Client: What surface does this antibody Fv cover? Its target is a MerR family DNA-binding transcriptional regulator from the Bacillus cereus group.

Target sequence: MDCMEGIFTIKQISKMTGLTVHTLLYYEKIGLLNEVSRDINGYRQYSESDISWINFLIRLRITGMSVTGMKLFSNL

Starting design: VH: EVQLVESGPGLVQPSQSLSITCTVSGFSLTSYTVHWVRQSPGKGLEWLGVINLFGVPNYNAAFISRLSITKDNSKSQVFFKMNSLQPNDTAVYYCDRDDFFDYGFDYWGQGTLVTVSA VL: DVLMTQSPLSLPVSLGDQASISCRSSQTLRYDEDDIDLEWYLQKPGQSPKLLIYKASNRLYGVPDRFSGSGSGTDFTLKISRVEAEDLGVYYCFQDYADPYTFGGGTKLEIK

Here is the predicted structure of the unmutated complex.
């Protein structure tokens, strides 16, 4: 099955995007990522739209943009 | 069978650039990310960066100013470039597959020794 | 950066001995109840490292059951119940929880 389908765990998102689990959790805490859905057992579930958003944030980060700048830009 | 093979120059002069090609087989670069790690006597094993499934790199901050990682999915190749090499960049350079599920680096290349002359 | 501290640096053994290798991280590597981003690698002389244990305690397919990993916070242990000649080399712990990913300094398992 292609890794681009369906619902993903935080570790799968980390491996697909190259962001660490620590960074993903931090982005959620500060509001760069919306609170993700959780399954019946309470584990985070990420979608393909979350992947698209995360890749956008990575591209902003590569330009040298600070986390504060990323928050300001993402609210426009 | 899964395999990664690094191809690099061997010897590099100080202040020159290093280019290494990682050729992969047995898996698709659209399904697995590839990481770069080097090993030197002075600093041991160091993670350098990753090229994600979508062609977006993430670099160790210590190397970000001089490192470029790209890939070509159709050629099954990952390209590593590092600028401004100095003698302390002498190391064995590896490309590594990161498993999609839960494993760490489940397959490593054999590595390529890069020597930066004094 | 997450500092990964291994001990001992060198562990001389006789074949058939039990061996115990310690790794300590400078921060927790646990992010969910069952998920710990700690791996163990063995590098034999002249070879690239090979993955042995993932998520602190899970053996990769084909790894003998004499290898066992444990730990859950910042303190991790790799045990080898009966050392064989093929087990000799340098063991590294590794974290891929926080950027940058970091390795321990290594523990050399060698014959007395």
């Amino acid at each position: 099955m292609d890794c681009m389908e369906g619902i993903f765990t935080i570790k799968q998102i980390s491996k697909m995007t190259g962001l660490t689990v620590h960074t993903l959790l931090y982005y959620e805490k500060i509001g760069l990522l919306n609170e993700v859905s959780r399954d019946i057992n309470g584990y985070r579930q990420y979608s393909e739209s979350d992947i698209s958003w995360i890749n956008f944030l990575i591209r902003l980060r590569i330009t040298g943009m600070s986390v504060t700048g990323m928050k300001l830009f993402s609210n426009l | 069978e899964v395999q990664l093979v690094e191809s690099g120059p061997g010897l590099v002069q100080p202040s020159q650039s290093l280019s290494i090609t990682c050729t992969v087989s047995g898996f698709s670069l659209t399904s697995y990310t590839v990481h770069w790690v080097r090993q030197s006597p002075g600093k041991g094993l160091e993670w350098l960066g990753v090229i994600n499934l979508f062609g977006v790199p993430n670099y160790n901050a210590a190397f970000i100013s001089r490192l470029s990682i790209t890939k070509d999915n159709s050629k099954s190749q990952v390209f590593f470039k590092m600028n401004s090499l100095q003698p302390n960049d002498t190391a064995v350079y590896y490309c590594d597959r990161d498993d999609f599920f839960d494993y760490g680096f489940d397959y490593w290349g054999q590595g390529t020794l890069v020597t930066v002359s004094a | 950066d997450v500092l990964m501290t291994q001990s001992p640096l060198s562990l001389p053994v006789s074949l058939g001995d039990q061996a115990s290798i310690s790794c300590r991280s400078s921060q927790t590597l646990r992010y969910d109840e069952d998920d710990i981003d700690l791996e163990w690698y063995l590098q034999k002389p002249g070879q690239s490292p090979k993955l042995l244990i993932y998520k602190a305690s899970n053996r990769l397919y084909g790894v003998p059951d004499r290898f066992s990993g444990s730990g859950s916070g910042t303190d991790f242990t790799l045990k080898i119940s009966r050392v064989e000649a093929e087990d000799l080399g340098v063991y590294y712990c590794f974290q891929d929880y926080a950027d940058p990913y970091t390795f321990g300094g290594g523990t050399k398992l060698e014959i007395k």

Consultant: It covers the target's Lys11 and Lys15, the stretch from Met16 to His22, and a helical face from Ile51 to Ile62. Numbering runs sequentially along each chain, and residues without a chain name belong to the target. All structures and outcomes here are computed, and none is measured.

Client: What happens with heavy-chain V50Q plus light-chain E33V and Y97T?

Consultant: This trial scores below the starting design, which remains the current lead. The new glutamine meets Gly18 and the valine meets Tyr43, but threonine keeps only backbone hydrogen bonds where tyrosine also lay against Val21 and His22. That lost packing may outweigh the gains.

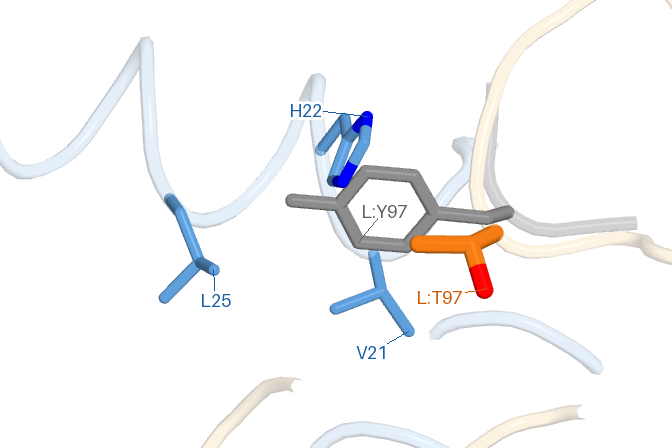
Light-chain Y97T near Val21 and His22, with the old side chain gray, the new one orange and target residues blue. Throughout, dashed lines are the polar contacts of just the one model drawn; the text counts only contacts that most of the models share.

Client: And heavy-chain T33W with light-chain D96W and D99Y?

Consultant: A much weaker binder is expected. No reliable pose emerges, so the new contacts are unknown. Aromatic rings replace a small threonine beside Lys15 and Met16 and the aspartates paired with Lys11 and Arg61, suggesting crowding or lost charge attraction.

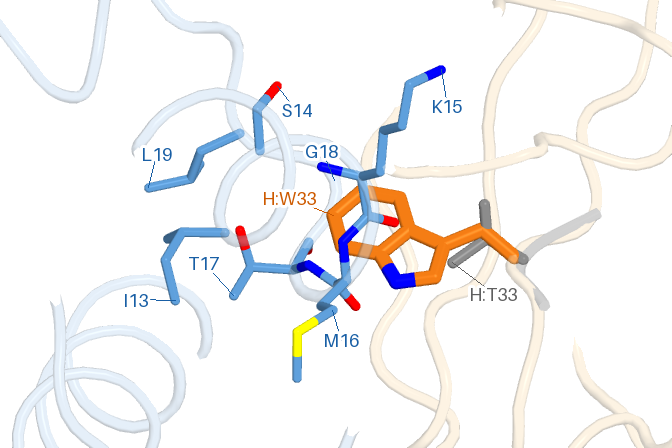
Heavy-chain T33W, overlaid on the earlier pose, near Lys15 and Met16.

Client: How about heavy-chain N52V and light-chain Y97L?

Consultant: The pair is predicted to be severely damaging. Valine still touches Thr17 but cannot make asparagine's hydrogen bonds to that residue's backbone and to Asn55, and heavy-chain Leu53 leaves Met16. Leucine retains the Val21 and His22 packing, though the Thr20 hydrogen bond goes. I suspect the missing amide most.

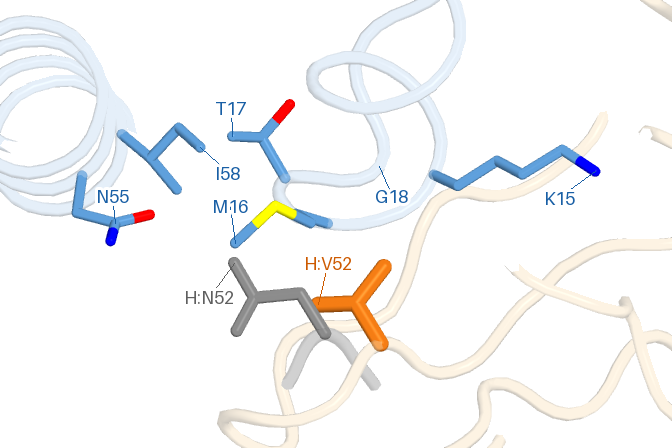
Heavy-chain N52V near Thr17 and Asn55.

Client: What of heavy-chain N58H, D98Q and F101V?

Consultant: They score below the current lead. Histidine rests against Gly18 and Leu19 without asparagine's hydrogen bonds to Gly18 and Arg61, and neutral glutamine gives up a Lys15 salt bridge. Light-chain Asp99 also loses Arg61, so weakened charge pairing is plausible. Heavy-chain position 101 makes no lasting contact either way.

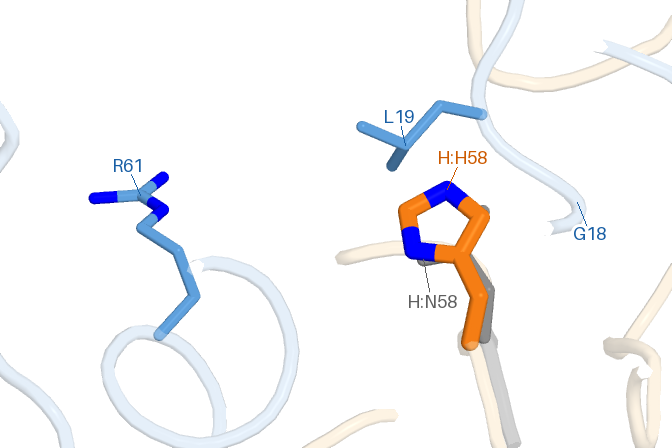
Heavy-chain N58H near Gly18, Leu19 and Arg61.

Client: Heavy-chain Y103F with light-chain Y31R?

Consultant: Expect a weaker binder. Light-chain Tyr31 spans Ile10, Lys11 and Val21, whereas arginine reaches only Val21 and brings positive charge toward a lysine-bearing surface. The heavy-chain substitution loses just a glancing contact with Lys15.

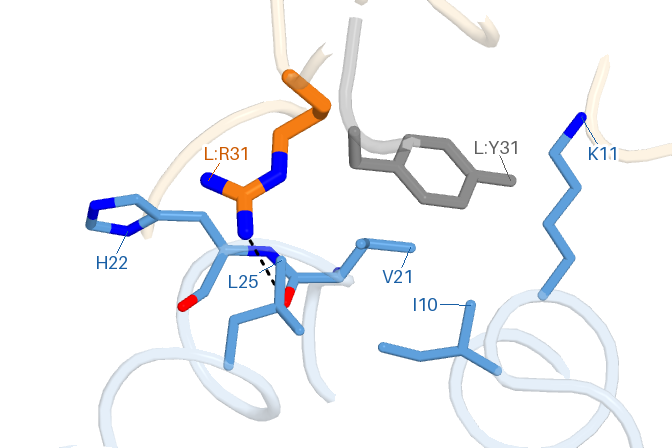
Light-chain Y31R near Ile10, Lys11 and Val21.

Client: What about heavy-chain T33E with light-chain Y31F and Y97L?

Consultant: That scores far below the current lead, with no dependable pose. Both tyrosines around Val21 change, and a longer, charged side chain replaces the threonine beside Lys15 and Met16. The contacts cannot identify the cause.

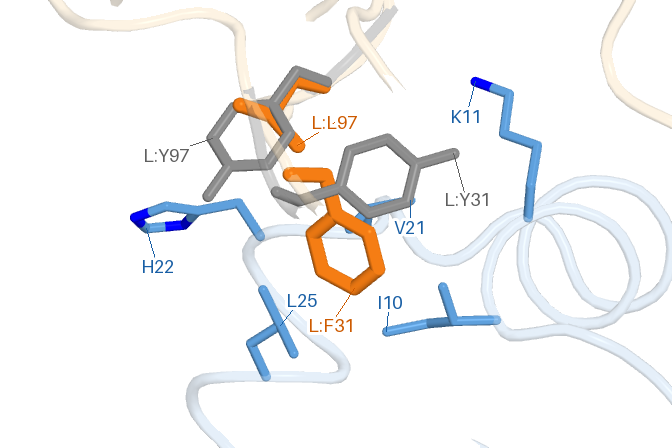
Light-chain Y31F and Y97L, overlaid on the earlier pose, near Ile10, Val21 and His22.

Client: And heavy-chain S31R with light-chain Y31N and Y97E?

Consultant: These are predicted to be damaging. Asparagine loses Ile10 and Lys11, while glutamate loses Val21 and the backbone bond to His22. The arginine, like the serine, finds no steady partner. Polar replacements seem to cover this greasy patch poorly, despite new contacts from neighbouring residues.

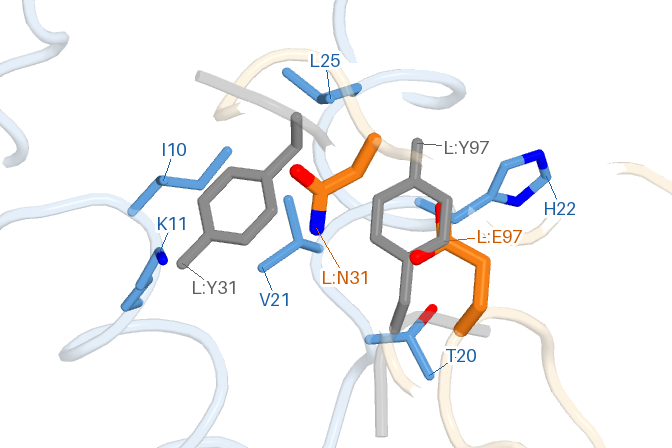
Light-chain Y97E and Y31N near Ile10, Val21 and His22.

Client: Heavy-chain F100S and light-chain D96S?

Consultant: The pair is predicted to be tolerated, leaving the current lead in place. Phenylalanine's contacts with Cys3, Gln12 and Met16 vanish, as does aspartate's salt bridge with Lys11, and the serines only graze the target. Apparently neither original side chain is essential.

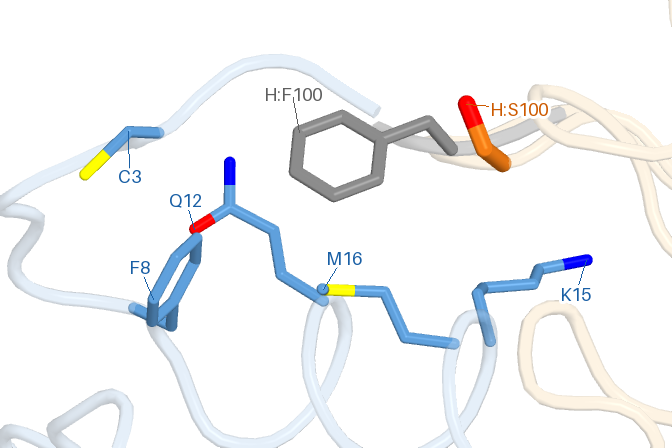
Heavy-chain F100S near Cys3, Gln12 and Met16.

Client: How do heavy-chain D99E and light-chain D96E and Y97L fare?

Consultant: They score about level and are not kept. The heavy-chain glutamate loses a backbone hydrogen bond to Lys15, while the light-chain one pairs with both Lys11 and Lys15. Leucine preserves tyrosine's contacts from Thr20 to His22, suggesting that nonpolar bulk suffices there and that the earlier failures containing Y97L owe more to its companions.

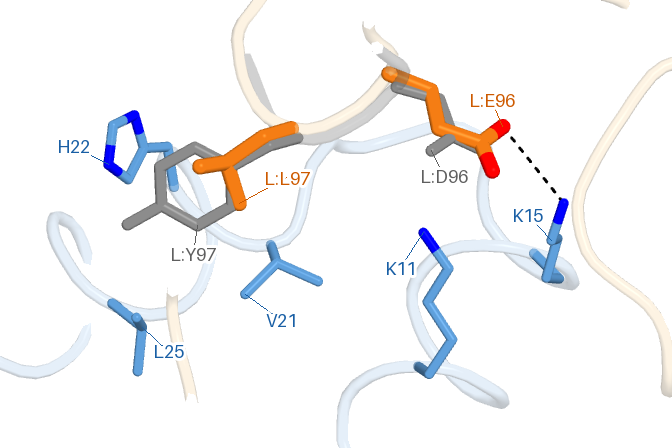
Light-chain Y97L and D96E near Lys11, Lys15, Val21 and His22.

Client: What about heavy-chain G55S and F100L?

Consultant: This trial scores above the current lead and replaces it. Leucine gives up Cys3 and Gln12, keeps Met16 and adds Lys15, perhaps fitting their flexible side chains better than a rigid ring. Serine, like glycine, has no steady target contact, but could influence the loop's shape, so credit stays with the pair.

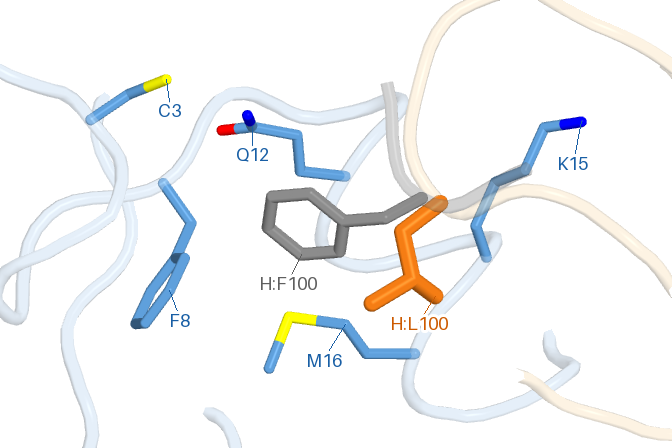
Heavy-chain F100L near Gln12, Lys15 and Met16.

Client: Heavy-chain P57V with light-chain D37L and Y101N?

Consultant: The predicted damage is large. Valine keeps proline's contact with Ile62, and leucine trades a Lys11 salt bridge for packing against Lys11 and Val21. Asparagine hardly reaches Thr20, where tyrosine rested, and the Arg61 salt bridge disappears. Losing the tyrosine ring or proline's rigidity may unsettle the fit.

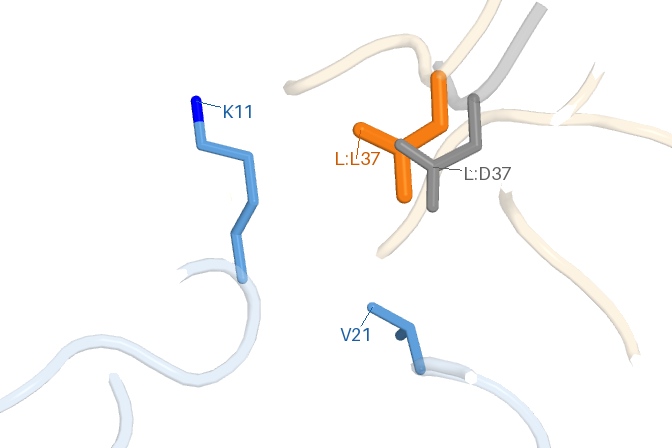
Light-chain D37L near Lys11 and Val21.

Client: And heavy-chain L53I with light-chain D37Y and D96T?

Consultant: A stronger binder is expected, and it becomes the current lead. Isoleucine stays against Met16 without the backbone hydrogen bond, tyrosine covers Lys11 and Val21, and threonine only brushes Thr20. Both replaced aspartates paired with Lys11, but heavy-chain Asp102 now does so, while heavy-chain Asp99 pairs with Lys15. The gain may come from adding packing while still satisfying the lysines.

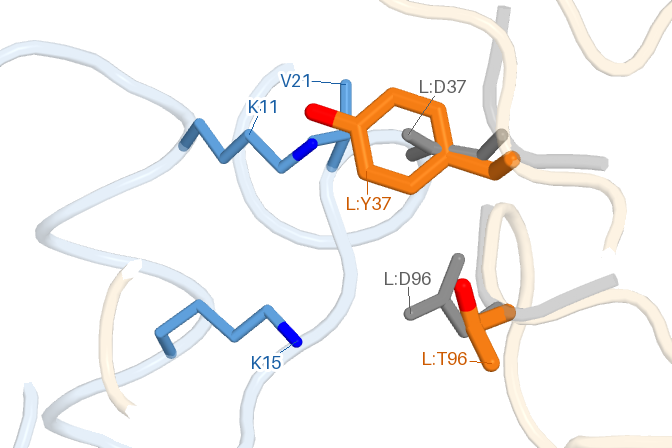
Light-chain D37Y and D96T near Lys11, Lys15 and Val21.

Client: What do heavy-chain V34I, D99G and F101D do?

Consultant: They are predicted to be tolerated, without displacing the current lead. Glycine drops a Lys15 salt bridge, while the new aspartate's backbone hydrogen-bonds to that lysine, possibly compensating. Isoleucine, like valine, makes no steady target contact.

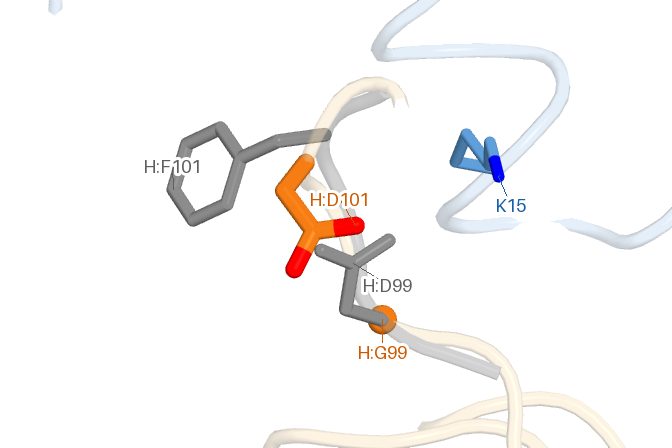
Heavy-chain F101D and D99G near Lys15.

Client: How about heavy-chain T33N, V34I and N58L?

Consultant: The set is predicted to be advantageous and becomes the current lead. Where threonine only skimmed the target, the new asparagine hydrogen-bonds to the Lys15 backbone. Leucine exchanges bonds to Gly18 and Arg61 for packing against Gly18, Leu19 and Ile58, and light-chain Tyr101 now bonds to the Gly18 backbone. Isoleucine remains out of contact. Nonpolar cover with the backbone still satisfied could explain the gain, though no substitution is isolated.

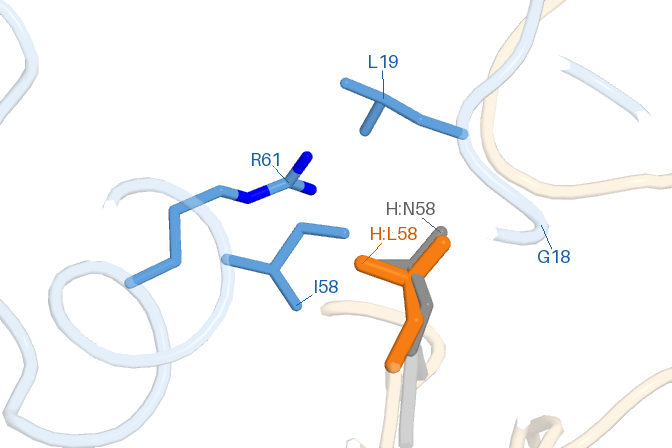
Heavy-chain N58L near Gly18, Leu19 and Ile58.

Client: Heavy-chain I53F and V56L with light-chain Y101H?

Consultant: They score below the current lead. The larger heavy-chain residues reach the same partners: Met16 for one, and Asn55, Ile58 and Arg59 for the other. Histidine loses tyrosine's Gly18 hydrogen bond and most of its Thr20 contact. Heavy-chain Asn52 also releases Asn55 and a Lys15 salt bridge goes, so the extra bulk may disturb polar contacts.

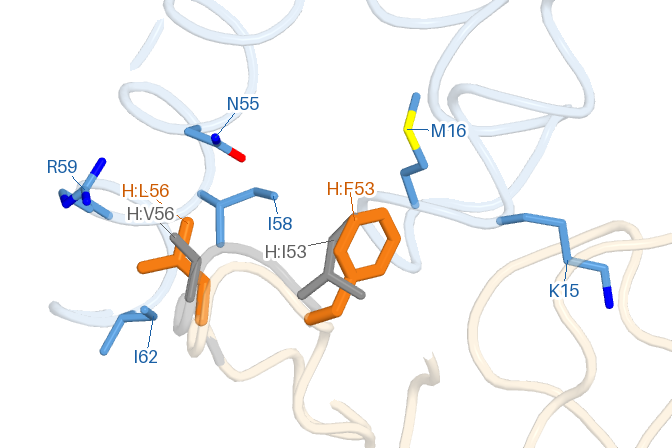
Heavy-chain V56L and I53F near Met16, Asn55, Ile58 and Arg59.

Client: What about heavy-chain V56A with light-chain Y97N and D99G?

Consultant: Expect a far weaker binder. Alanine no longer reaches Asn55, asparagine loses tyrosine's packing and backbone bonds from Thr20 to His22, and glycine abandons the Arg61 salt bridge. Salt bridges to both lysines also go. Shrinking these side chains together probably loosens the whole interface.

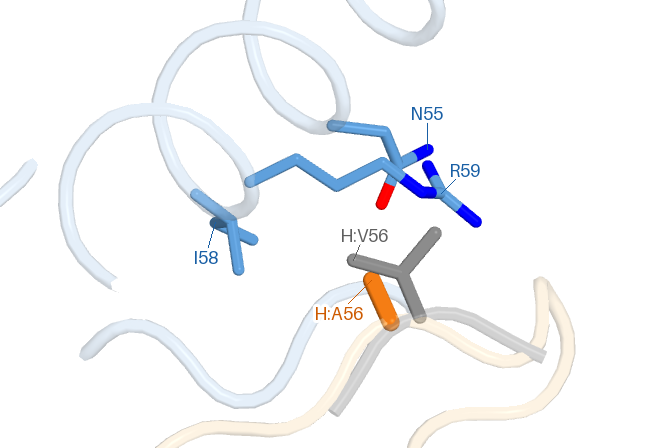
Heavy-chain V56A near Asn55, Ile58 and Arg59.

Client: And heavy-chain F54L and D102N with light-chain Y37W?

Consultant: This scores far below the current lead and yields no trustworthy pose. It removes the ring lying against Met16, Ile51 and Asn55, neutralizes a partner of Lys11, and enlarges the ring beside Val21. Any of these could be responsible.

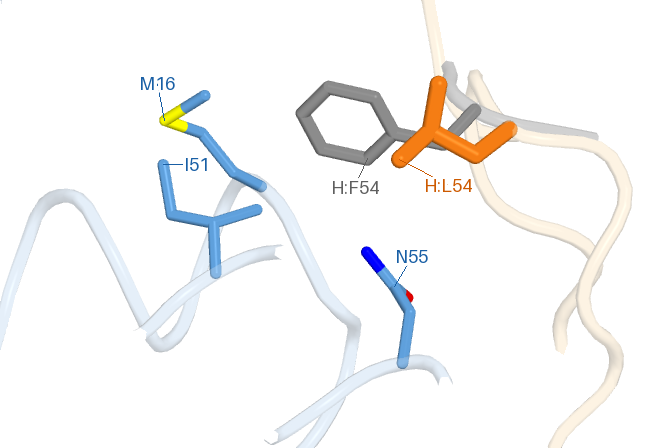
Heavy-chain F54L near Met16, Ile51 and Asn55.

Client: Heavy-chain D102Q and Y103E with light-chain Y97R?

Consultant: These are predicted to be highly damaging. Glutamate takes over the Lys11 salt bridge that glutamine cannot make, but tyrosine's backbone bond to Lys15 goes, as does that lysine's pairing with heavy-chain Asp99. Arginine keeps only the backbone bond to His22, again suggesting that this spot prefers nonpolar bulk.

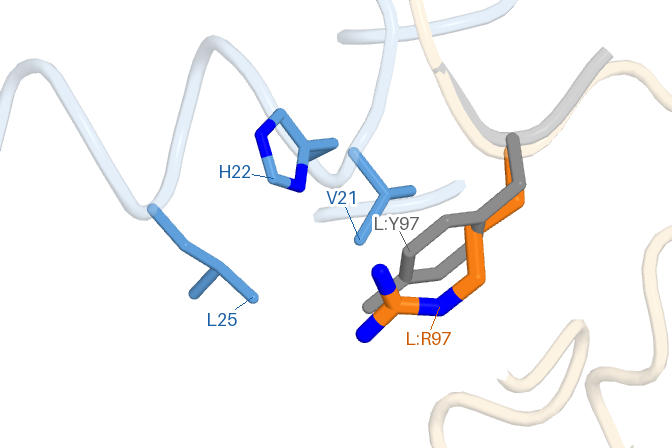
Light-chain Y97R near Val21 and His22.

Client: Which design comes out best?

Consultant: The one carrying heavy-chain T33N, V34I, L53I, G55S, N58L and F100L with light-chain D37Y and D96T. It scores far above the start and its interface is confidently modelled, though real binding is unknown.

Final design: VH: EVQLVESGPGLVQPSQSLSITCTVSGFSLTSYNIHWVRQSPGKGLEWLGVINIFSVPLYNAAFISRLSITKDNSKSQVFFKMNSLQPNDTAVYYCDRDDLFDYGFDYWGQGTLVTVSA VL: DVLMTQSPLSLPVSLGDQASISCRSSQTLRYDEDDIYLEWYLQKPGQSPKLLIYKASNRLYGVPDRFSGSGSGTDFTLKISRVEAEDLGVYYCFQTYADPYTFGGGTKLEIK

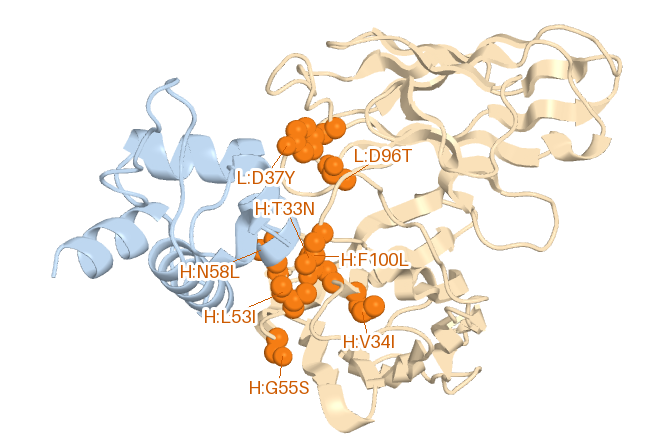
The final complex, with the target pale blue, the binder pale orange and side chains that differ from the start as orange spheres.

Client: So what does this target want from a binder?

Consultant: The predictions favor nonpolar cover flanked by acids, although grouped substitutions make each position's role an inference. Around Val21 and His22, they favor tyrosines at light-chain 31 and 37, and tyrosine or leucine at light-chain 97. From Met16 across to Ile62, they favor heavy-chain Ile53, Phe54, Val56, Pro57, Leu58 and Leu100. Heavy-chain Asn33 and Asn52 and light-chain Tyr101 supply hydrogen bonds to the target's backbone.

Lys11, Lys15 and Arg61 suit acidic partners, here heavy-chain Asp98, Asp99 and Asp102 and light-chain Asp35 and Asp99, though the lysines can switch partners. The changes to avoid are small polar or charged replacements at light-chain 31 and 97, large side chains at heavy-chain 33, and loss of the heavy-chain Asn52 amide, the light-chain Tyr101 ring or the Arg61 salt bridge.